# Nanobody design against a bacterial DUF4258 domain-containing protein

Target, a bacterial DUF4258 domain-containing protein: MKIKFSFHAIERIKERGIEKSIIFDAIASPDKMETSSVKSDRFLFKKIYFNLQHKRDHLLIIVCEKEEDVLKVITIIDTSKISKHF

Starting nanobody, numbered sequentially along the chain: QVQLVESGGGLVQAGGSLRLSCAASGSLAGIILMGWYRQAPGKQRELVAAINSKGITAYADSVKGRFTLSRDNAKNTVYLQMNSLKPEDTAVYYCNVLLSRDYWGQGTQVTVSS

Here is the predicted structure of the unmutated complex.
Amino acid sequence: MKIKFSFHAIERIKERGIEKSIIFDAIASPDKMETSSVKSDRFLFKKIYFNLQHKRDHLLIIVCEKEEDVLKVITIIDTSKISKHF
Amino acid sequence: QVQLVESGGGLVQAGGSLRLSCAASGSLAGIILMGWYRQAPGKQRELVAAINSKGITAYADSVKGRFTLSRDNAKNTVYLQMNSLKPEDTAVYYCNVLLSRDYWGQGTQVTVSS
């Protein structure tokens, strides 16, 4: 299985300081998985994790699109507003 | 090499139920996603339901509460239980496995009459 990152996703990961290992874990073992009603090859992998910087739980959302044999990370969202976005 | 065989399609009246099966031959080591897509005549193929290697599922909004995806790891098979079927569910249903390559079945026709 191939996981690739868009340029936008790479920039968001750097901006948020999130390790790629956490992103791979969220894809492999999400707490919730959703799909888009508009774009059928788009998947959201949602994982609650403990953010060491802020010392609280955050929701990590990995937005992916399936392209043939590749799962492409389009962007990430990292938020403390868990109940609003879970 | 992985081969997928869909079964369980057919003609059913609105309000009825069908269970689709997707049996995989070969190794499923390293799968990330398994699921079902459907395509009605003149429409784009759309995702119906997906399940990952940990059993976490996702459903299209149009089928939530009516369809249930499950897997039997011992049989290398996923099942799509379709309840409360509507004419709008009429389509060819395709099983898909995202592994080291993107594998597709041949499809099974589901026709829901009013």

All structures and binding outcomes here came from computational prediction, and none was measured experimentally.

## 1. I56W

The CDR2 swap I56W was predicted to diminish binding sharply relative to the starting design, which served as the reference. The binder's I56 had rested against target P30, K32 and M33. With tryptophan there, the complex could not be modelled reliably, so no new contacts could be read. The indole ring was probably too bulky for a site that accommodated a compact, branched side chain.

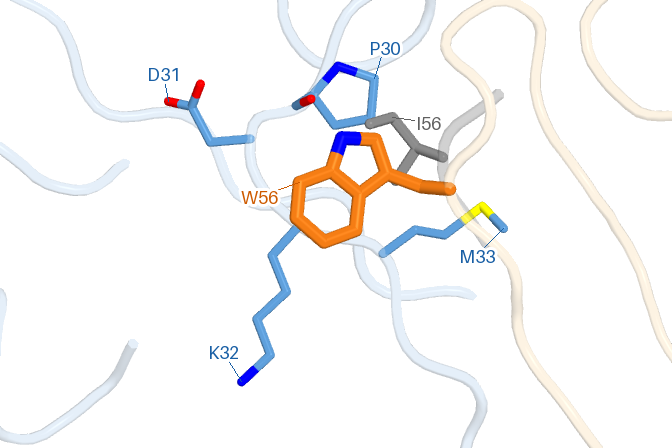
I56W near target P30, D31, K32 and M33, with the old side chain in gray, the new one in orange and target residues in blue. In every panel, a dashed line is a polar contact in that particular model; the discussion ignores those that don't recur across predictions.

## 2. I56R

With I56R, the modelled interface deteriorated, and the starting design remained the reference. Arginine touched target D31 and hydrogen-bonded to its backbone, but gave up isoleucine's packing against P30, K32 and M33. The binder's L98 also lost contact with target D69. A polar contact apparently did not make up for the lost nonpolar fit.

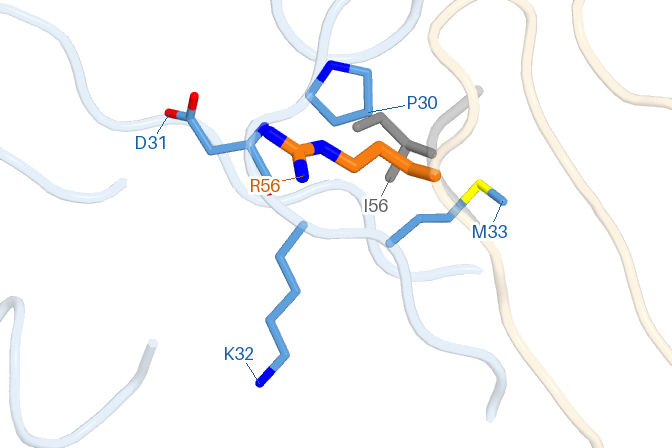
I56R beside target P30, D31, K32 and M33.

## 3. A29E/N52T/S53G

Together, A29E in CDR1 and N52T/S53G in CDR2 were predicted to boost binding. The binder's N52 had only grazed target I27, A28, P30 and M33, whereas T52 settled against P30 and M33, nonpolar partners suited to threonine's methyl group. G53 lost serine's faint contact with target A28, and binder position 29 made no lasting contact before or after. Elsewhere, binder L33 gained target F45, while binder D102 lost target E68.

Closer packing at position 52 was a plausible cause, but no swap was tested separately. All three were carried forward in the new reference.

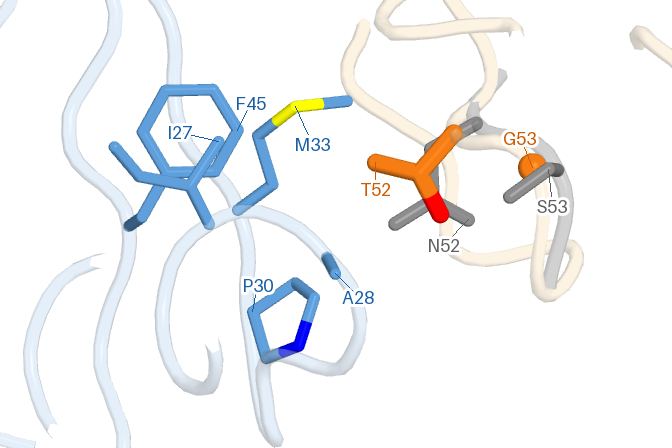
N52T and S53G with target I27, A28, P30, M33 and F45.

## 4. K54R

K54R in CDR2 was predicted to be neutral and was not adopted. Arginine lay against target S29 just as lysine had. Both side chains are long and positively charged, and the guanidinium group found no additional partner.

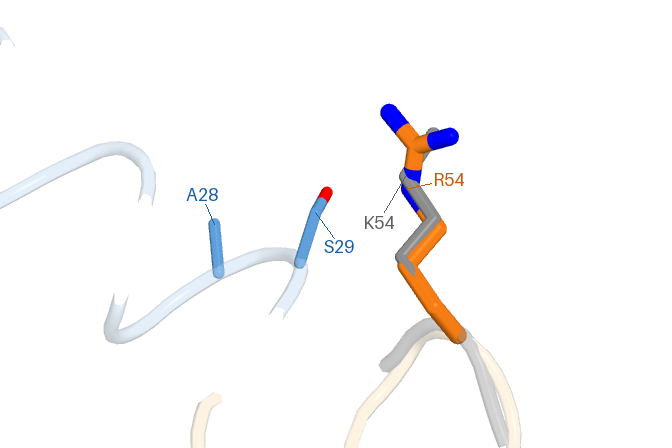
K54R next to target A28 and S29.

## 5. D102P

The predicted effect of D102P, in CDR3, was negative. In the reference, binder D102 formed a salt bridge with target K66 and a backbone hydrogen bond to target D69, although it also sat close to the like charge of D69. Proline touched target E68 and D69 but made neither bond. It has no backbone NH and restricts the shape of a loop, either of which may have mattered here. The swap was dropped.

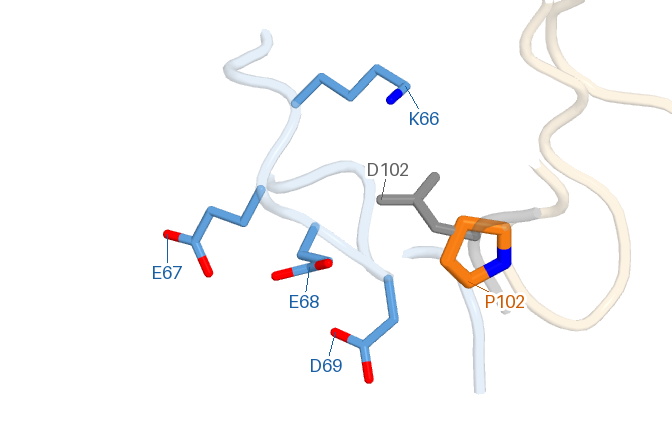
D102P with target K66, E67, E68 and D69.

## 6. L33K

L33K in CDR1 was predicted to be strongly deleterious. The binder's L33 had nestled against target M33, F43 and F45, a hydrophobic patch on the target's strands. No dependable binding arrangement emerged with lysine, probably because burying its charge against methionine and aromatic rings would be costly. Leucine was retained.

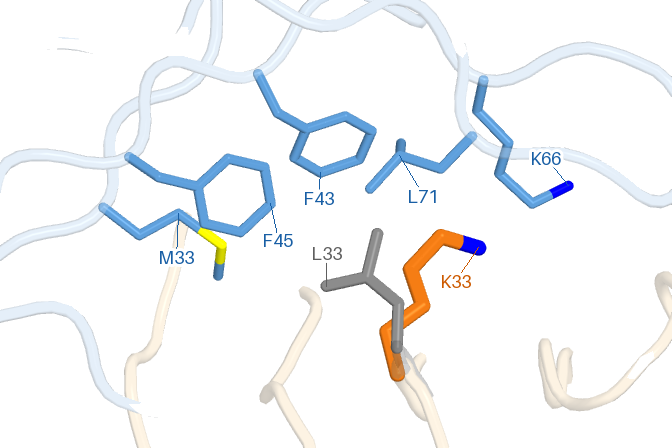
L33K, overlaid on the earlier design's pose, with target M33, F43, F45, K66 and L71.

## 7. S100T

Predicted binding was essentially unchanged by S100T in CDR3. Serine had only brushed target K2 and D69, and threonine brushed K2 alone. At the fringe of the interface, the extra methyl group seemed to have little to engage, and the reference kept S100.

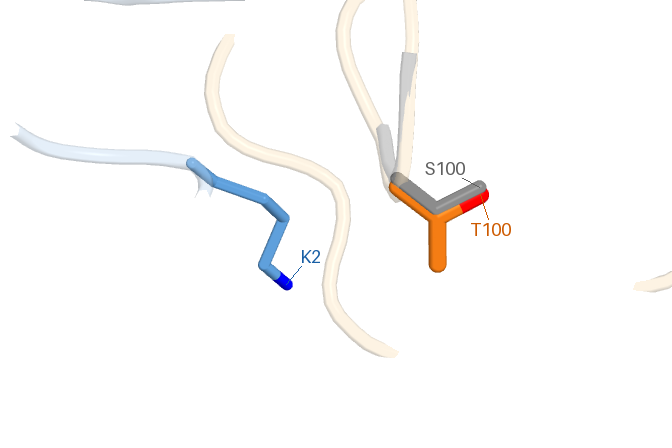
S100T near target K2.

## 8. D102Q

D102Q had no appreciable predicted effect. Glutamine replaced the salt bridge to target K66 with a hydrogen bond and packing, kept the backbone hydrogen bond to target D69, and bonded to the backbone of target E68. The binder's framework residue Y37 also gained a hydrogen bond and packing with K66, while binder L98 lost D69.

The new bonds, together with relief of the repulsion from D69, may have balanced the lost charge pair. The swap was not carried forward.

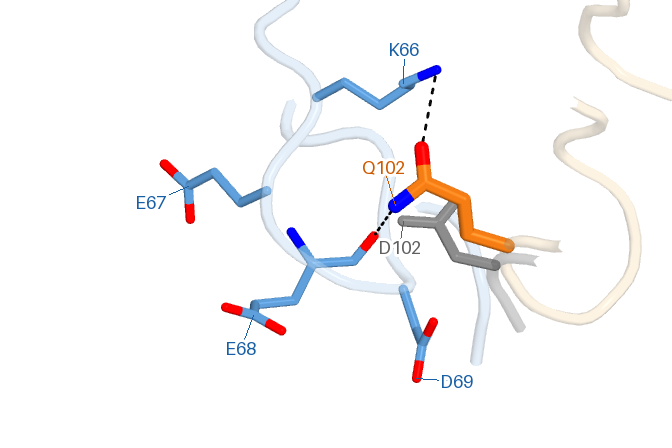
D102Q alongside target K66, E67, E68 and D69.

## 9. D102N

The swap D102N was predicted to be neutral, leaving the reference as it was. Asparagine lost the contact with target K66, but kept the backbone hydrogen bond to target D69 and bonded to the backbone of target E68. Again, binder Y37 picked up a hydrogen bond to K66 and binder L98 lost D69.

The salt bridge therefore looked replaceable. Aspartate, glutamine and asparagine all shared the backbone bond that proline lacked, suggesting that it mattered more than the charge.

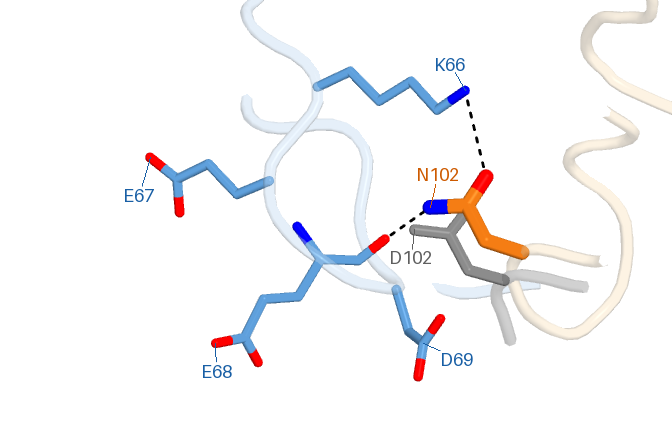
D102N and the nearby target residues K66, E67, E68 and D69.

## 10. I32L

With I32L in CDR1, the modelled interface was about as good as the reference. Isoleucine had leaned on target K2; leucine touched both K2 and I3, and binder D102 regained target E68. The two isomers are similarly hydrophobic, and the added contacts brought no evident advantage, so I32 stayed.

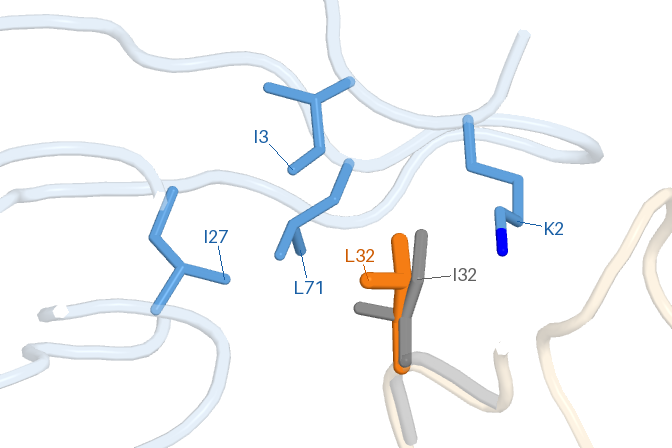
I32L with target K2, I3, I27 and L71.

## 11. T52I/L99M/D102N

Combining T52I, L99M and D102N was predicted to diminish binding greatly. In the reference, binder T52 lay against target P30 and M33, L99 skimmed target K2, and D102 engaged target K66 and D69. The variant could not be placed on the target with confidence.

Since D102N had been tolerated alone, suspicion fell on the other swaps or on the combination. Isoleucine may have crowded the site of T52, but its effect could not be separated from that of L99M. None was kept.

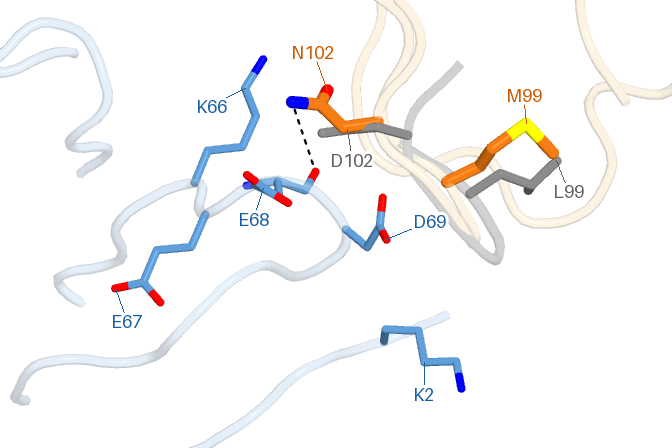
D102N and L99M with target K2, K66, E67, E68 and D69.

## 12. A58P

The predicted effect of A58P in CDR2 was strongly negative, and alanine was kept. The binder's A58 had sat against M33 and E34 on a target strand, while the proline variant gave no trustworthy model of the complex. Proline's ring and missing backbone NH could have distorted the binder where it ran alongside that strand.

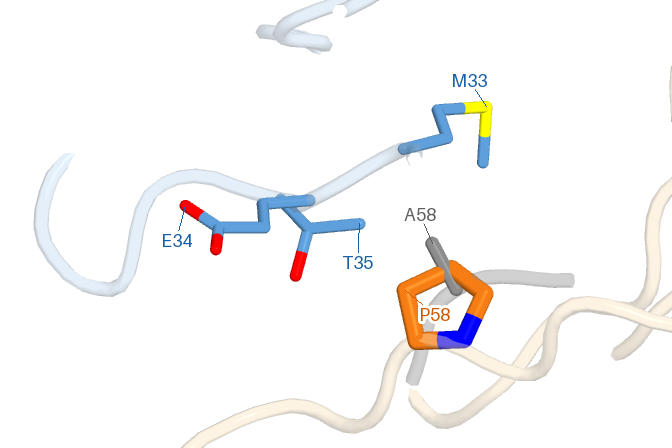
A58P beside target M33, E34 and T35.

## 13. T52E/I56L/L98N

The modelled interface deteriorated severely with T52E/I56L/L98N, which was discarded. Binder T52 and I56 had shared target P30 and M33, and L98 in CDR3 had lain across target K66, D69, V70 and L71. No reliable arrangement was found for the variant. Adding a charge at 52, changing the branching at 56 and making 98 polar could each have disturbed nonpolar packing, and their shares were unknown.

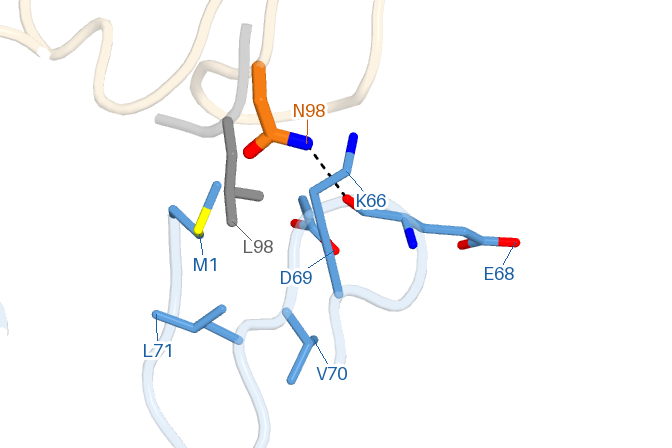
L98N among target M1, K66, E68, D69, V70 and L71.

## 14. I32L/K54D/A58N

I32L/K54D/A58N was predicted to be highly deleterious. The original binder residues had touched target K2 (I32), S29 (K54), and M33 and E34 (A58), but the variant's placement was too uncertain to interpret. I32L alone had been neutral, which made the charge reversal at 54 and the larger, polar residue at 58 the likelier causes. The reference was unchanged.

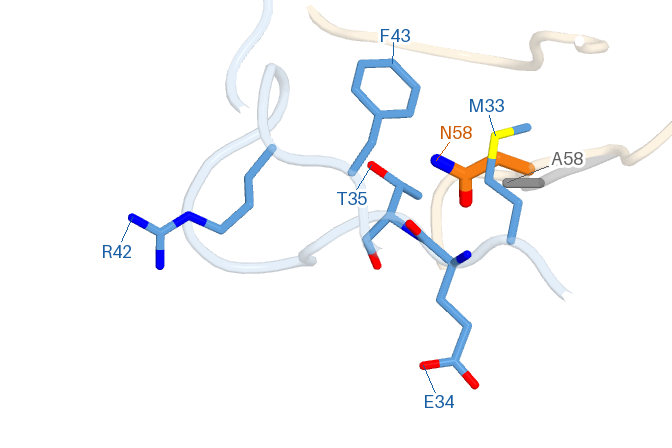
A58N, superimposed on the earlier design's pose, with target M33, E34, T35, R42 and F43.

## 15. A58S

A58S was predicted to diminish binding and was not retained. Serine still touched target M33 and added a hydrogen bond to its backbone, but lost alanine's contact with target E34. Binder A50 also parted from target F43, and binder I56 from M33. Accommodating the hydroxyl may have shifted CDR2 enough to loosen the surrounding packing. Taken with the proline and asparagine variants, this suggested a close fit best served by alanine.

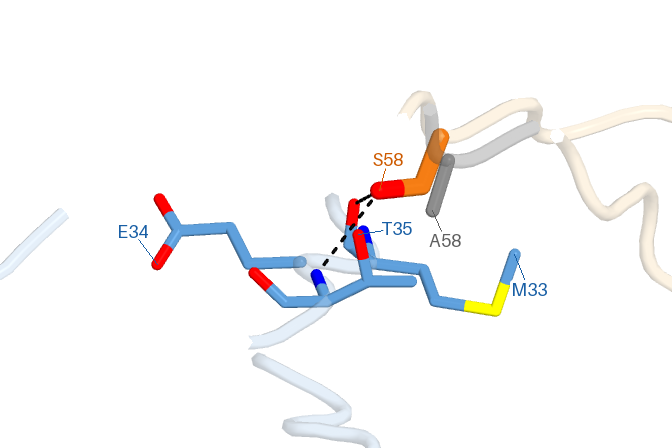
A58S with target M33, E34 and T35.

## 16. L33S/L99F/D102G

For L33S/L99F/D102G, the predicted effect was large and negative, and no credible complex was obtained. Serine removed the leucine that had covered target M33, F43 and F45. Phenylalanine added bulk where binder L99 had only grazed target K2, and glycine removed the side chain paired with target K66. The loss of L33 was a plausible cause given L33K, though it was not isolated here. The swaps were dropped.

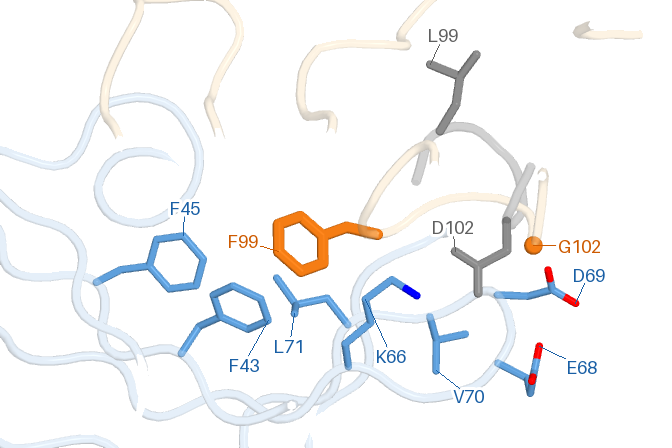
L99F and D102G, laid onto the earlier design's pose, with target F43, F45, K66, E68, D69, V70 and L71.

## 17. L33D/L98N/R101L

L33D/L98N/R101L was predicted to weaken binding drastically, so the reference stood. Binder L33 had faced the target's hydrophobic patch, L98 had spanned target K66, D69, V70 and L71, and R101 had rested on target D69. The variant had no well-defined position on the target. Making both leucines polar probably cost hydrophobic packing, and removing a positive charge beside D69 may have contributed, but no single swap could be blamed.

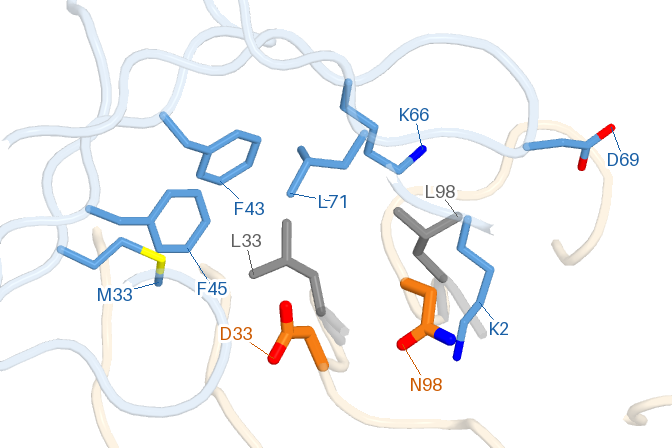
L33D and L98N, overlaid on the earlier design's pose, with target K2, M33, F43, F45, K66, D69 and L71.

## 18. T52L/K54L/D102E

With T52L/K54L/D102E, the modelled interface deteriorated greatly, leaving no contacts that could be trusted. Leucines replaced the binder residues that had touched target P30 and M33 (T52) and S29 (K54), while glutamate lengthened the acid between target K66 and D69. Every variant that enlarged T52 had fared poorly, consistent with limited room there, but each had carried other swaps too. None of these changes was adopted.

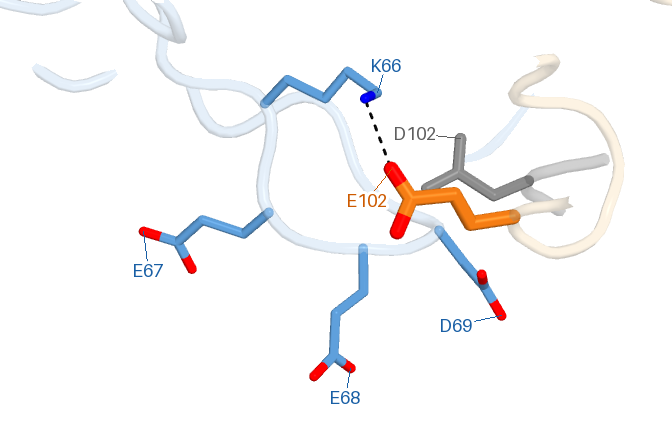
D102E near target K66, E67, E68 and D69.

## 19. I31M

I31M in CDR1 was predicted to be beneficial and was carried forward. Neither isoleucine nor methionine made sustained contact with the target, but the neighboring binder residue I32 gained packing against target I3. The more flexible methionine may have let CDR1 settle differently. The contacts did not fully explain the result, since I32L had also reached I3 without a predicted gain.

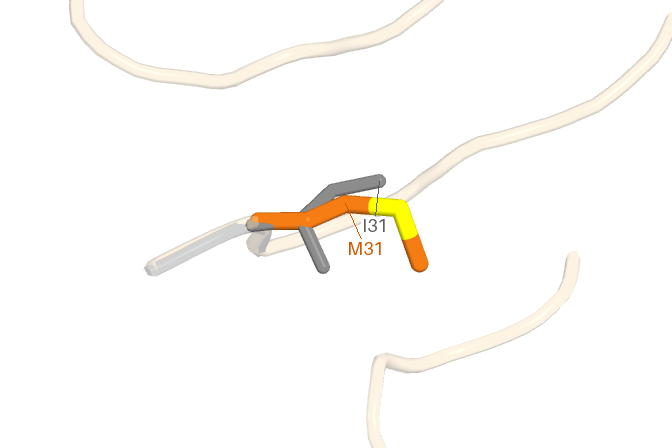
Close-up of I31M, with no target residue near enough to be drawn.

## The best design

The best design carried A29E/I31M/N52T/S53G. It was predicted to bind far better than the starting nanobody, although confidence in its modelled interface was only moderate.

Final sequence: QVQLVESGGGLVQAGGSLRLSCAASGSLEGMILMGWYRQAPGKQRELVAAITGKGITAYADSVKGRFTLSRDNAKNTVYLQMNSLKPEDTAVYYCNVLLSRDYWGQGTQVTVSS

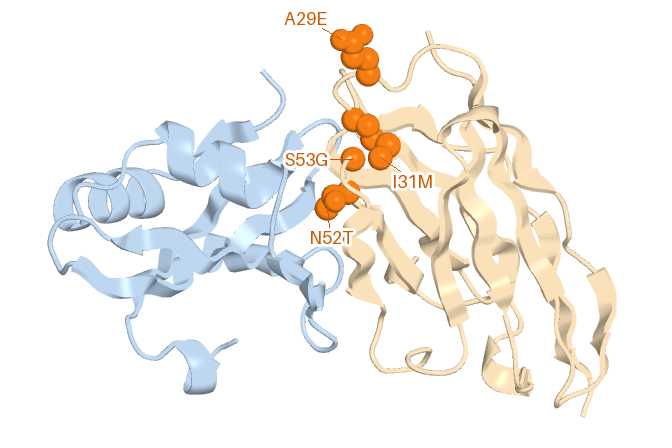
The whole final complex, with the target in pale blue, the binder in pale orange and side chains that differ from the start as orange spheres.

## What the predictions favored for this target

The predictions favored nonpolar side chains over the target's M33, F43 and F45. Binder L33 contacted this whole patch, supported by L47 and A50 on F43, and every variant with a charged or polar residue at 33 fared much worse.

Along target P30 to E34, compact side chains were preferred: isoleucine at binder position 56, alanine at 58 and, less certainly, threonine at 52. Tryptophan at 56 and proline at 58 were strongly disfavored. Arginine at 56 and serine at 58 each gained a hydrogen bond but lost packing, and predicted binding fell.

In CDR3, binder L98 lay against target K66, D69 and L71. Keeping it hydrophobic appeared prudent, though it was only changed in combinations. Position 102 accepted aspartate, asparagine or glutamine, all of which kept a backbone hydrogen bond to target D69, whereas proline was disfavored. Hydrogen bonds from binder Y37 to target D41, N96 to target K66, Y59 to target T35, and G30 and L99 to target K2 also featured in the final model, but their importance was not tested individually.

Conservative swaps at binder positions 32, 54 and 100 made little predicted difference. Overall, the predictions favored preserving the hydrophobic contacts and making modest changes beside them, including methionine at 31, while avoiding buried charge, added bulk in CDR2 and proline where the binder ran close to the target.